Mutational analysis of a minibinder against a Pacificibacter Hpt domain-containing protein

The target is an Hpt domain-containing protein from Pacificibacter.

Target sequence: MINKKHSQTAIEQKLAQTLERTKQRFIVDLNHKIAEIETIQILIQNETERQNALARLAFITHRFSGIAATLGLQSIGDCAAEIEQQIASFIQTPTQLSILSGRIEKLLDLMEDAIVKAL

Starting binder sequence: HVLSEEERKEKSKKRSKAGIKVLGKLLVKLDPSYKPFYEAIIESLKQTAPPSQEELNKMLDKIQAILDQ

The predicted pose of the binder on its target:
Amino acid sequence: MINKKHSQTAIEQKLAQTLERTKQRFIVDLNHKIAEIETIQILIQNETERQNALARLAFITHRFSGIAATLGLQSIGDCAAEIEQQIASFIQTPTQLSILSGRIEKLLDLMEDAIVKAL
Amino acid sequence: HVLSEEERKEKSKKRSKAGIKVLGKLLVKLDPSYKPFYEAIIESLKQTAPPSQEELNKMLDKIQAILDQ
């Protein structure tokens, strides 16, 4: 009983430390990605740059949608999935671009909130 | 819906400042010997233009190196 309890507690402590490190790495990555996504937000307004910028954004949001929920950051994951789905649906009109820009701004605000709350 | 260019730039500045402060706090939490480095960056934010990209990159590199240990 006691030996099994101590082994279980040590395993639980190691898992918690690993999760904390993973979350810290994700927060660092969020900081890098804020600047990149802000750049993309500008580039999608330029017809020449739009498709490449959308491809970059789809990659970022795909990665976020796969990771954020496991770190307790469900709102980031959900917003990223909405953006990814909108890009996959093909953006043709100024109204669609305006909707996308609003979703990008929401994602940036959520990322900032997560960064601030992490510490 | 759509932010003006001025509004977007102002929000970007706020996000950058918040990011720098949080990254600095994380760095000091991981290795307290970086506290003077963090305090110098914070003081620079009060007195002059935001820290250079080089200063930001140095902070990010240090954090990444610690996390990779």

Every structure and binding outcome described here is a computational prediction, not a measurement.

Step 1 changes Gly19 to Tyr and Leu30 to Lys in the binder's first helix. Predicted binding falls relative to the working design, at this point the starting sequence. Gly19 only grazes target Asn31 and Ile115, whereas the tyrosine packs against both and against Ile34. However, position 30 loses its faint contact with target Gln24, and binder Lys29 loses its salt bridge to target Glu20. Such losses may outweigh the added packing, and both mutations are discarded.

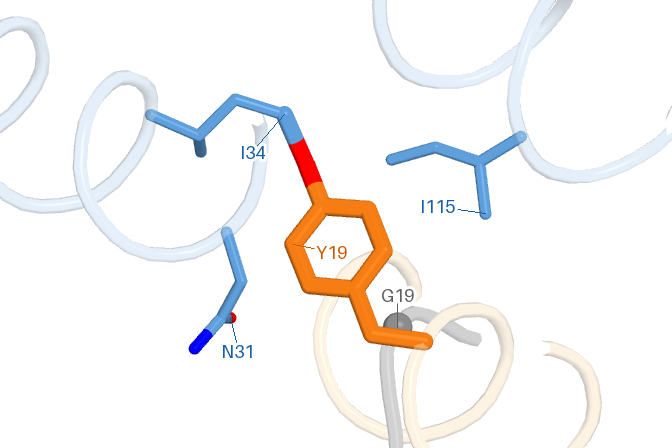
Gly19 to Tyr beside target Asn31, Ile34 and Ile115, with the old side chain in gray, the new one in orange and target residues in blue. Dashes in these pictures mark polar contacts in a single prediction; some don't hold up in repeat predictions, and the text doesn't count them.

Step 2 combines Arg15 to Asn with Gly19 to Asp. The predicted effect is strongly unfavorable, and no reliable complex emerges. In the working design, Arg15 packs against target Ile34 and Leu108 and forms salt bridges with Glu38, Glu105, Asp109 and Glu112. Asparagine has neither the reach nor the charge for this role, and Asp19 brings a negative charge near an already acidic patch.

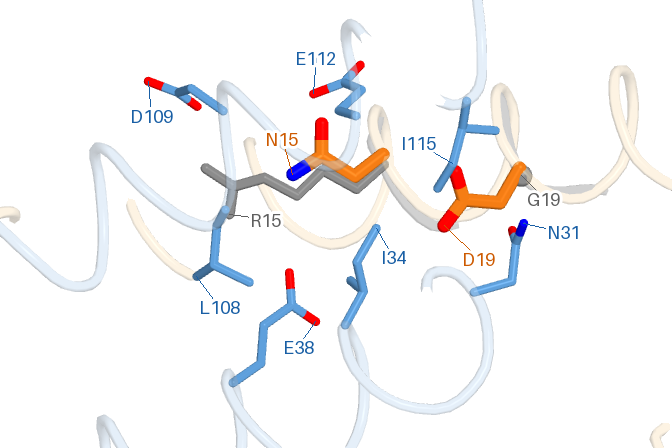
Arg15 to Asn and Gly19 to Asp, overlaid on the earlier pose, with target Asn31, Glu38, Asp109, Glu112 and Ile115.

In step 3, the binder bearing Arg8 to Gln, Arg15 to Trp and Asp68 to Asn is predicted to bind far worse than the working design, and its placement is uncertain. Arg8 normally rests on target Ile42, and Asp68, in the third helix, pairs with target Arg25. All three mutations remove a charge, so the loss may reflect missing salt bridges at positions 15 and 68.

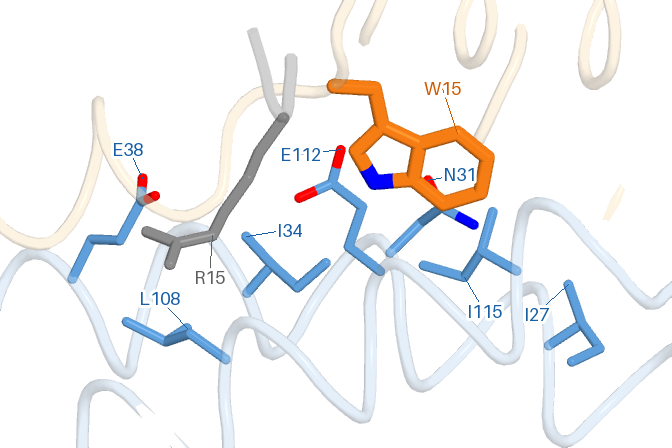
Arg15 to Trp, overlaid on the earlier pose, with target Ile34, Glu38, Leu108 and Glu112.

Step 4 pairs Arg15 to Trp with Gly19 to Asn, which greatly weakens the predicted interaction. Again there is no dependable binding mode, although binder Arg8 and Asp68 are now intact. Tryptophan offers ample nonpolar surface but cannot balance the target's carboxylates. Loss of Arg15 is common to steps 2 through 4 and is their simplest explanation, though it is never tested alone.

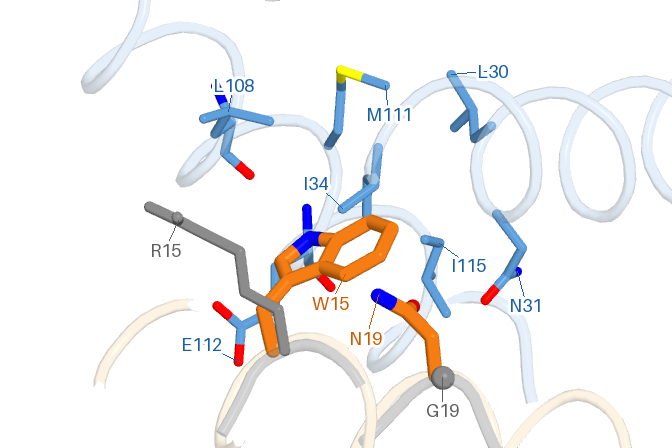
Arg15 to Trp and Gly19 to Asn, overlaid on the earlier pose, with target Asn31, Ile34, Leu108, Glu112 and Ile115.

When step 5 applies Lys9 to Arg, Gly19 to Ile and Lys58 to Ala, binding is expected to strengthen. Positions 9 and 58 make no lasting target contact before or after. Ile19 lightly touches target Asn31, Ile34 and Ile115. Binder Leu60 and Leu67 gain packing on target Asn31 and Arg21, respectively, while the Asp68 salt bridge lapses. Replacing flexible glycine may steady the helix, but the contributions cannot be separated. All three mutations enter the working design.

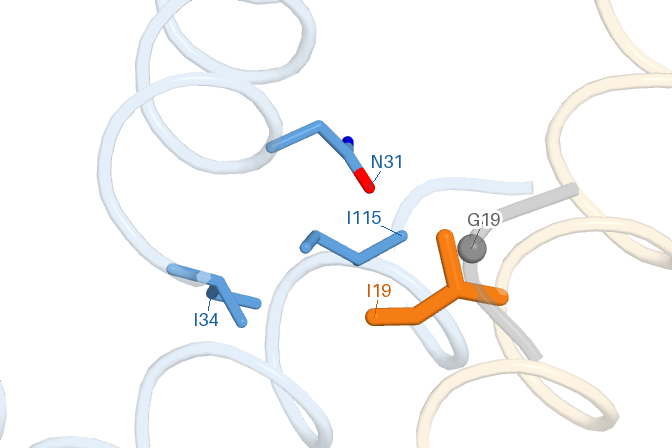
Gly19 to Ile with target Asn31, Ile34 and Ile115.

The step 6 variant, with Lys21 to Leu and Leu30 to Asn, is predicted to bind better. Position 21 stays clear of the target, and Asn30, like the leucine, only brushes target Gln24, so local contacts do not explain the gain. Elsewhere, binder Gln64 gains hydrogen bonds to target Asn31 and His32, and binder Lys25 meets target Leu119, while Leu60 and Leu67 give up some packing. Both mutations are retained.

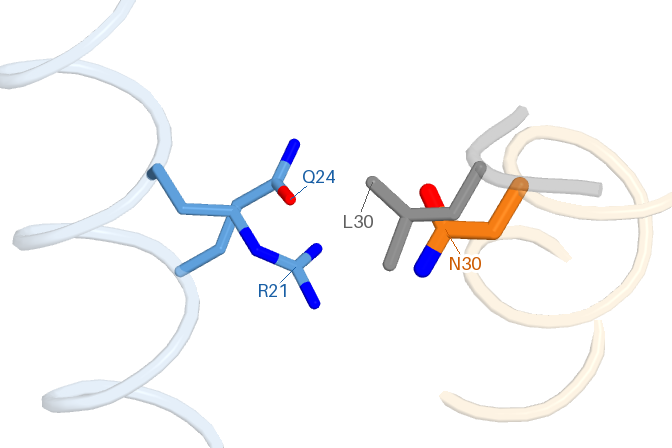
Leu30 to Asn with target Arg21 and Gln24.

Step 7 introduces Lys11 to Arg, Lys13 to Tyr, Ile42 to Val and Asn57 to Lys, and predicted binding rises. Only position 11 contacts the target steadily, and arginine preserves the lysine's salt bridges to Glu105 and Asp109. Its broad guanidinium group may span these carboxylates more easily. Packing also appears between binder Arg15 and target Ile34, Leu60 and target Asn31, and Asp68 and target His32. The four mutations are carried forward as a group.

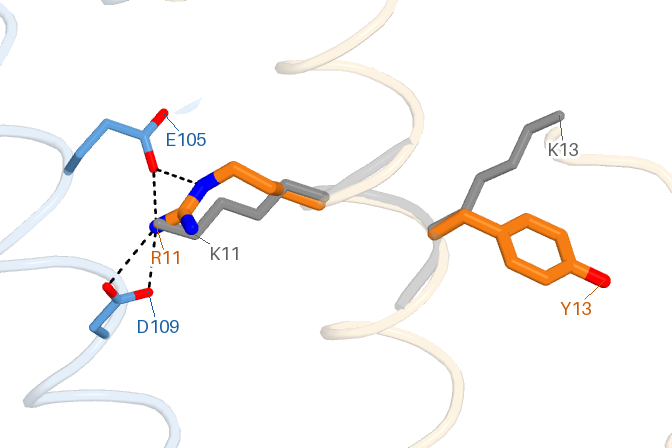
Lys11 to Arg and Lys13 to Tyr with target Glu105 and Asp109.

Step 8, Arg8 to Lys with Leu26 to Ile, is computed to be highly unfavorable. Lys8 keeps the arginine's contact with target Gln41 and adds a hydrogen bond to Ser101, but leaves Ile42. Position 26 shifts from target Leu119 to Gln24, and binder Val2 loses target Ser98. Although both mutations are chemically conservative, each surrenders a nonpolar partner, which suggests that side-chain shape matters at these sites.

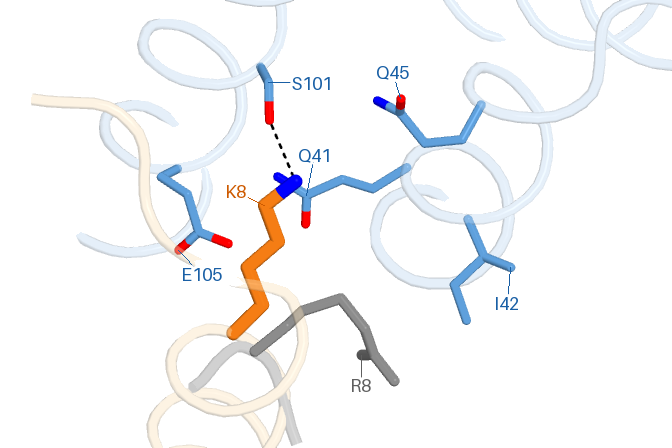
Arg8 to Lys with target Gln41, Ile42 and Ser101.

The step 9 binder, bearing Val2 to Ala, Ile19 to Lys, Leu23 to Tyr and Leu26 to Val, is predicted to bind much worse, with no credible docked arrangement. In the working design, Ile19 and Leu23 both pack against target Asn31 and Ile115. A charge and a bulky ring may fit poorly there, while the shorter residues at 2 and 26 have less reach toward target Ser98 and Leu119.

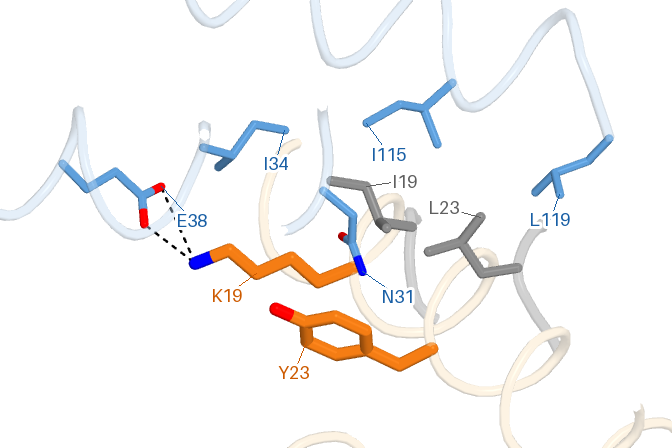
Ile19 to Lys and Leu23 to Tyr with target Asn31, Ile34 and Ile115.

Step 10 combines Arg8 to Glu, Ser12 to Val, Leu26 to Gln and Asp68 to Asn, sharply weakening the predicted interaction and leaving the complex unresolved. Valine cannot make the serine's hydrogen bond to target Glu38, and Glu8 reverses a charge near an acidic surface. Gln26 is a polar replacement opposite target Leu119. Asp68, which again pairs with target Arg25 in the working design, loses its charge. Any of these could contribute.

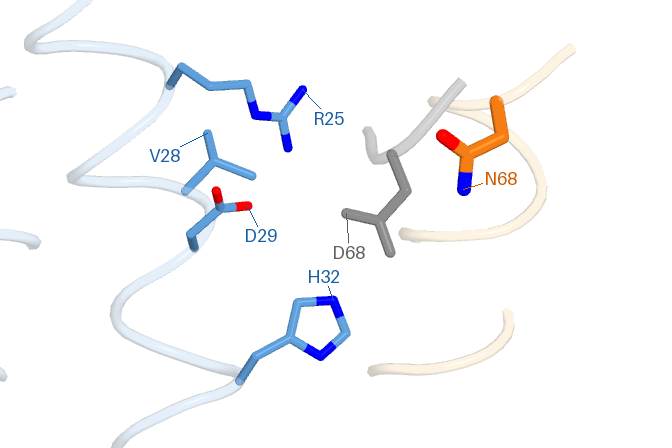
Asp68 to Asn, overlaid on the earlier pose, with target Arg25, Asp29 and His32.

With Arg8 to His, Ser12 to Leu, Ala18 to Gly and Gln64 to Met applied in step 11, binding should weaken greatly. The predicted placement is unreliable. Leu12 lacks the hydroxyl that engages target Glu38, and methionine cannot reproduce the Gln64 hydrogen bonds to target Asn31, His32 and the Val28 backbone. Ala18 only skims target Glu112 and Val116, but glycine there may loosen the helix.

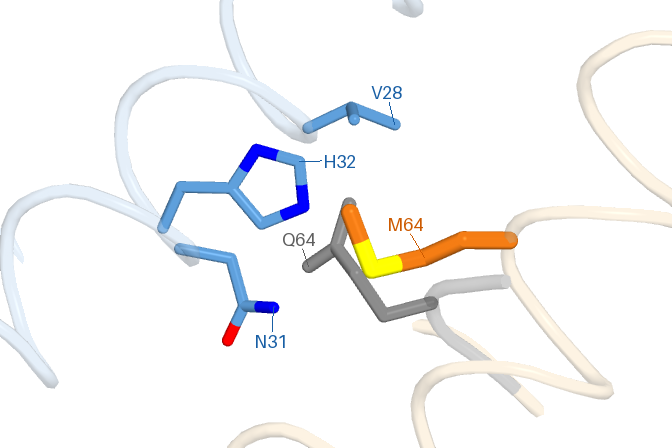
Gln64 to Met with target Val28, Asn31 and His32.

The step 12 variant, with Arg8 to Lys, Arg15 to Lys and Gln64 to Met, is predicted to bind far worse and adopts no trustworthy pose. Net charge is unchanged, so charge alone appears insufficient. Lysine's compact amino group may not serve the target carboxylates around position 15 as arginine does, although the other two mutations also occur in earlier weakened variants.

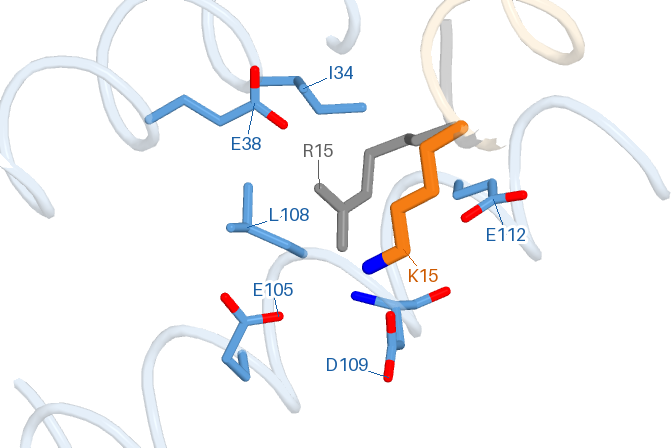
Arg15 to Lys, overlaid on the earlier pose, with target Glu38, Glu105, Asp109 and Glu112.

Step 13 changes Arg11 to His and Gln64 to Leu, and predicted binding drops steeply. The shorter, mostly neutral histidine replaces the salt bridges to target Glu105 and Asp109 with a hydrogen bond to Glu105. Leu64 packs against target Asn31 and His32 without the glutamine's hydrogen bonds. Binder Ile19, Val22 and Leu60 also lose packing. The missing charge at position 11 is a plausible cause, but it is not isolated.

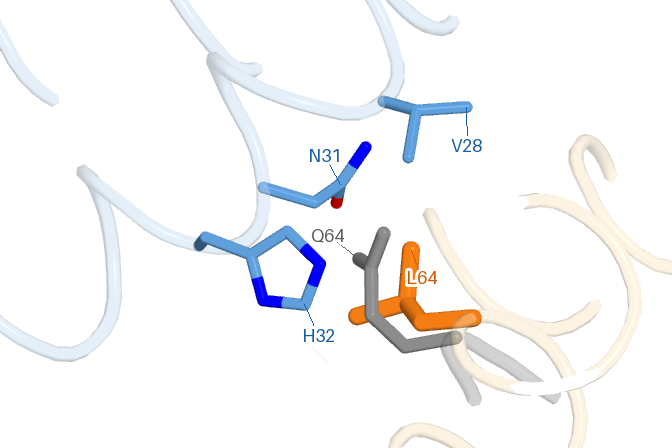
Gln64 to Leu with target Val28, Asn31 and His32.

Step 14, Leu3 to Tyr with Leu26 to Trp, is favorable in the prediction. Tyr3, in the N-terminal loop, packs on target Glu105 as the leucine does. Trp26 keeps target Leu119 and also reaches Val28, suggesting that a large ring can bridge these nonpolar residues. Binder Arg8 moves from target Ile42 to Glu105, so that packing on Ile42 appears dispensable. Val2 loosens from target Ser98, and Gln64 loses its hydrogen bond to target His32. Both mutations join the working design.

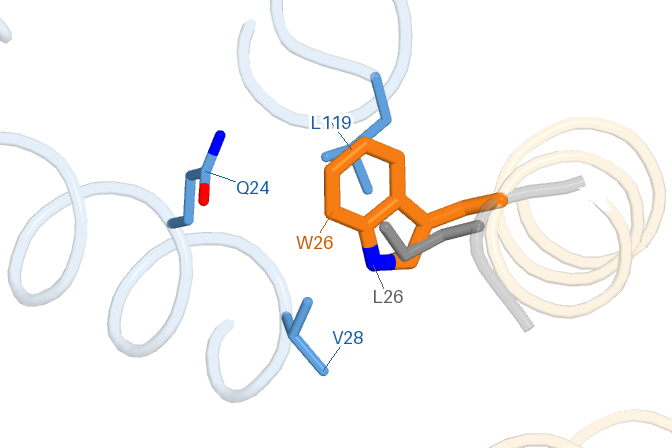
Leu26 to Trp with target Gln24, Val28 and Leu119.

In step 15, the binder bearing Arg8 to Gln, Arg11 to Tyr and Asp68 to Tyr is expected to bind far more weakly, and no convincing complex forms. Tyr11 cannot form salt bridges with target Glu105 and Asp109. Tyr68 removes a possible repulsion from target Asp29, but also the charge that pairs with Arg25. Lost charge pairing at both ends of the interface may account for the result.

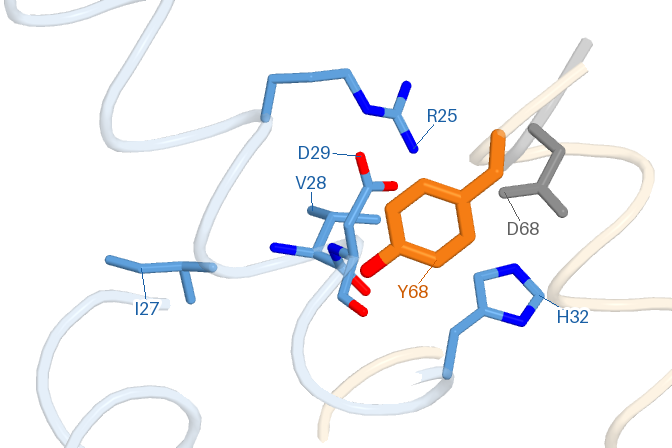
Asp68 to Tyr, overlaid on the earlier pose, with target Arg25, Asp29 and His32.

Step 16 combines Val2 to Gln, Trp26 to Tyr and Gln64 to Val, leaving the predicted interaction about the same. Gln2 hydrogen bonds to target Ser98, which the valine hardly reaches. Tyr26 keeps target Leu119 and trades Val28 for hydrogen bonds to Glu20 and Gln24. Val64 packs on target Val28, Asn31 and His32, while binder Ile19 slips off Asn31 and Ile115. Gains and losses may cancel, and the Gln64 hydrogen bonds appear replaceable in this setting. The working design is unchanged.

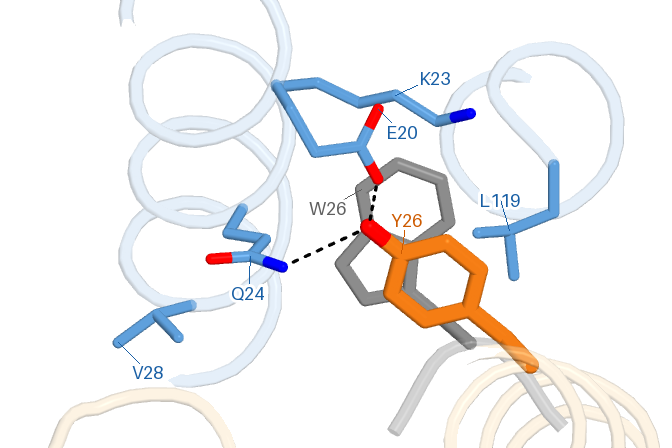
Trp26 to Tyr with target Glu20, Gln24, Val28 and Leu119.

When step 17 applies Leu60 to Tyr and Leu67 to Gln, binding is expected to weaken substantially. Tyr60 adds target His32 to the leucine's contact with Asn31. Gln67 still touches target Val28, but the backbone hydrogen bond to Arg25 disappears. Binder Gln64 also loses its hydrogen bonds, and Leu23 leaves target Ile115. The larger ring or the more polar side chain may unseat the third helix.

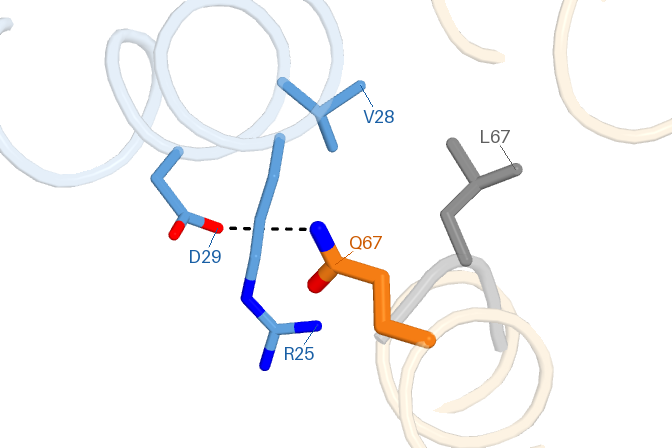
Leu67 to Gln, with the old binder overlaid on the new pose, beside target Arg25, Val28 and Asp29.

The best design is the step 14 variant, which accumulates the mutations of steps 5, 6, 7 and 14. It is predicted to bind far better than the starting sequence, with a confidently modelled interface in which binder Lys57 also pairs with target Glu38.

Final binder sequence: HVYSEEERRERSYKRSKAIILVLGKWLVKNDPSYKPFYEAIVESLKQTAPPSQEELKAMLDKIQAILDQ

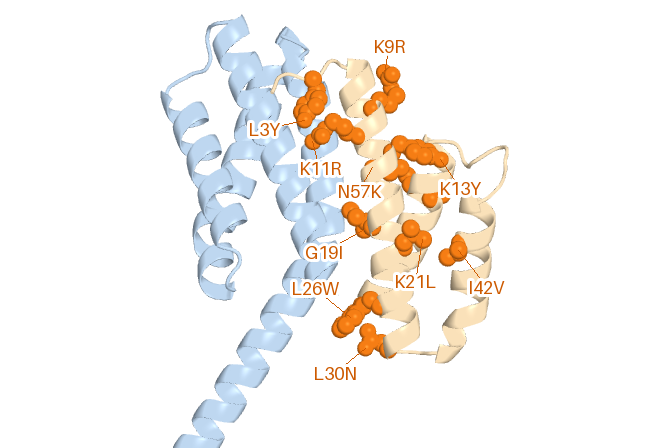
The final complex, with the target in pale blue, the binder in pale orange and side chains that differ from the start as orange spheres.

The predictions favor a binder that meets the target's acidic patch of Glu38, Glu105, Asp109 and Glu112 with arginines at positions 11 and 15, supported by Arg8 and a small hydrogen-bonding residue such as Ser12. Further along the first helix, they favor aliphatic side chains at 19, 22 and 23 against target Ile115 and nearby residues, and an aromatic ring at 26 against Leu119. On the third helix, they favor leucines at 60 and 67, glutamine or possibly valine at 64, and Asp68 opposite target Arg25. Changes to avoid include replacing Arg8 or Arg15, even with lysine, removing the charge at 11, placing polar or charged residues at 19, and using valine, isoleucine or glutamine at 26. Because every step combines mutations, these preferences are inferences from groups of changes.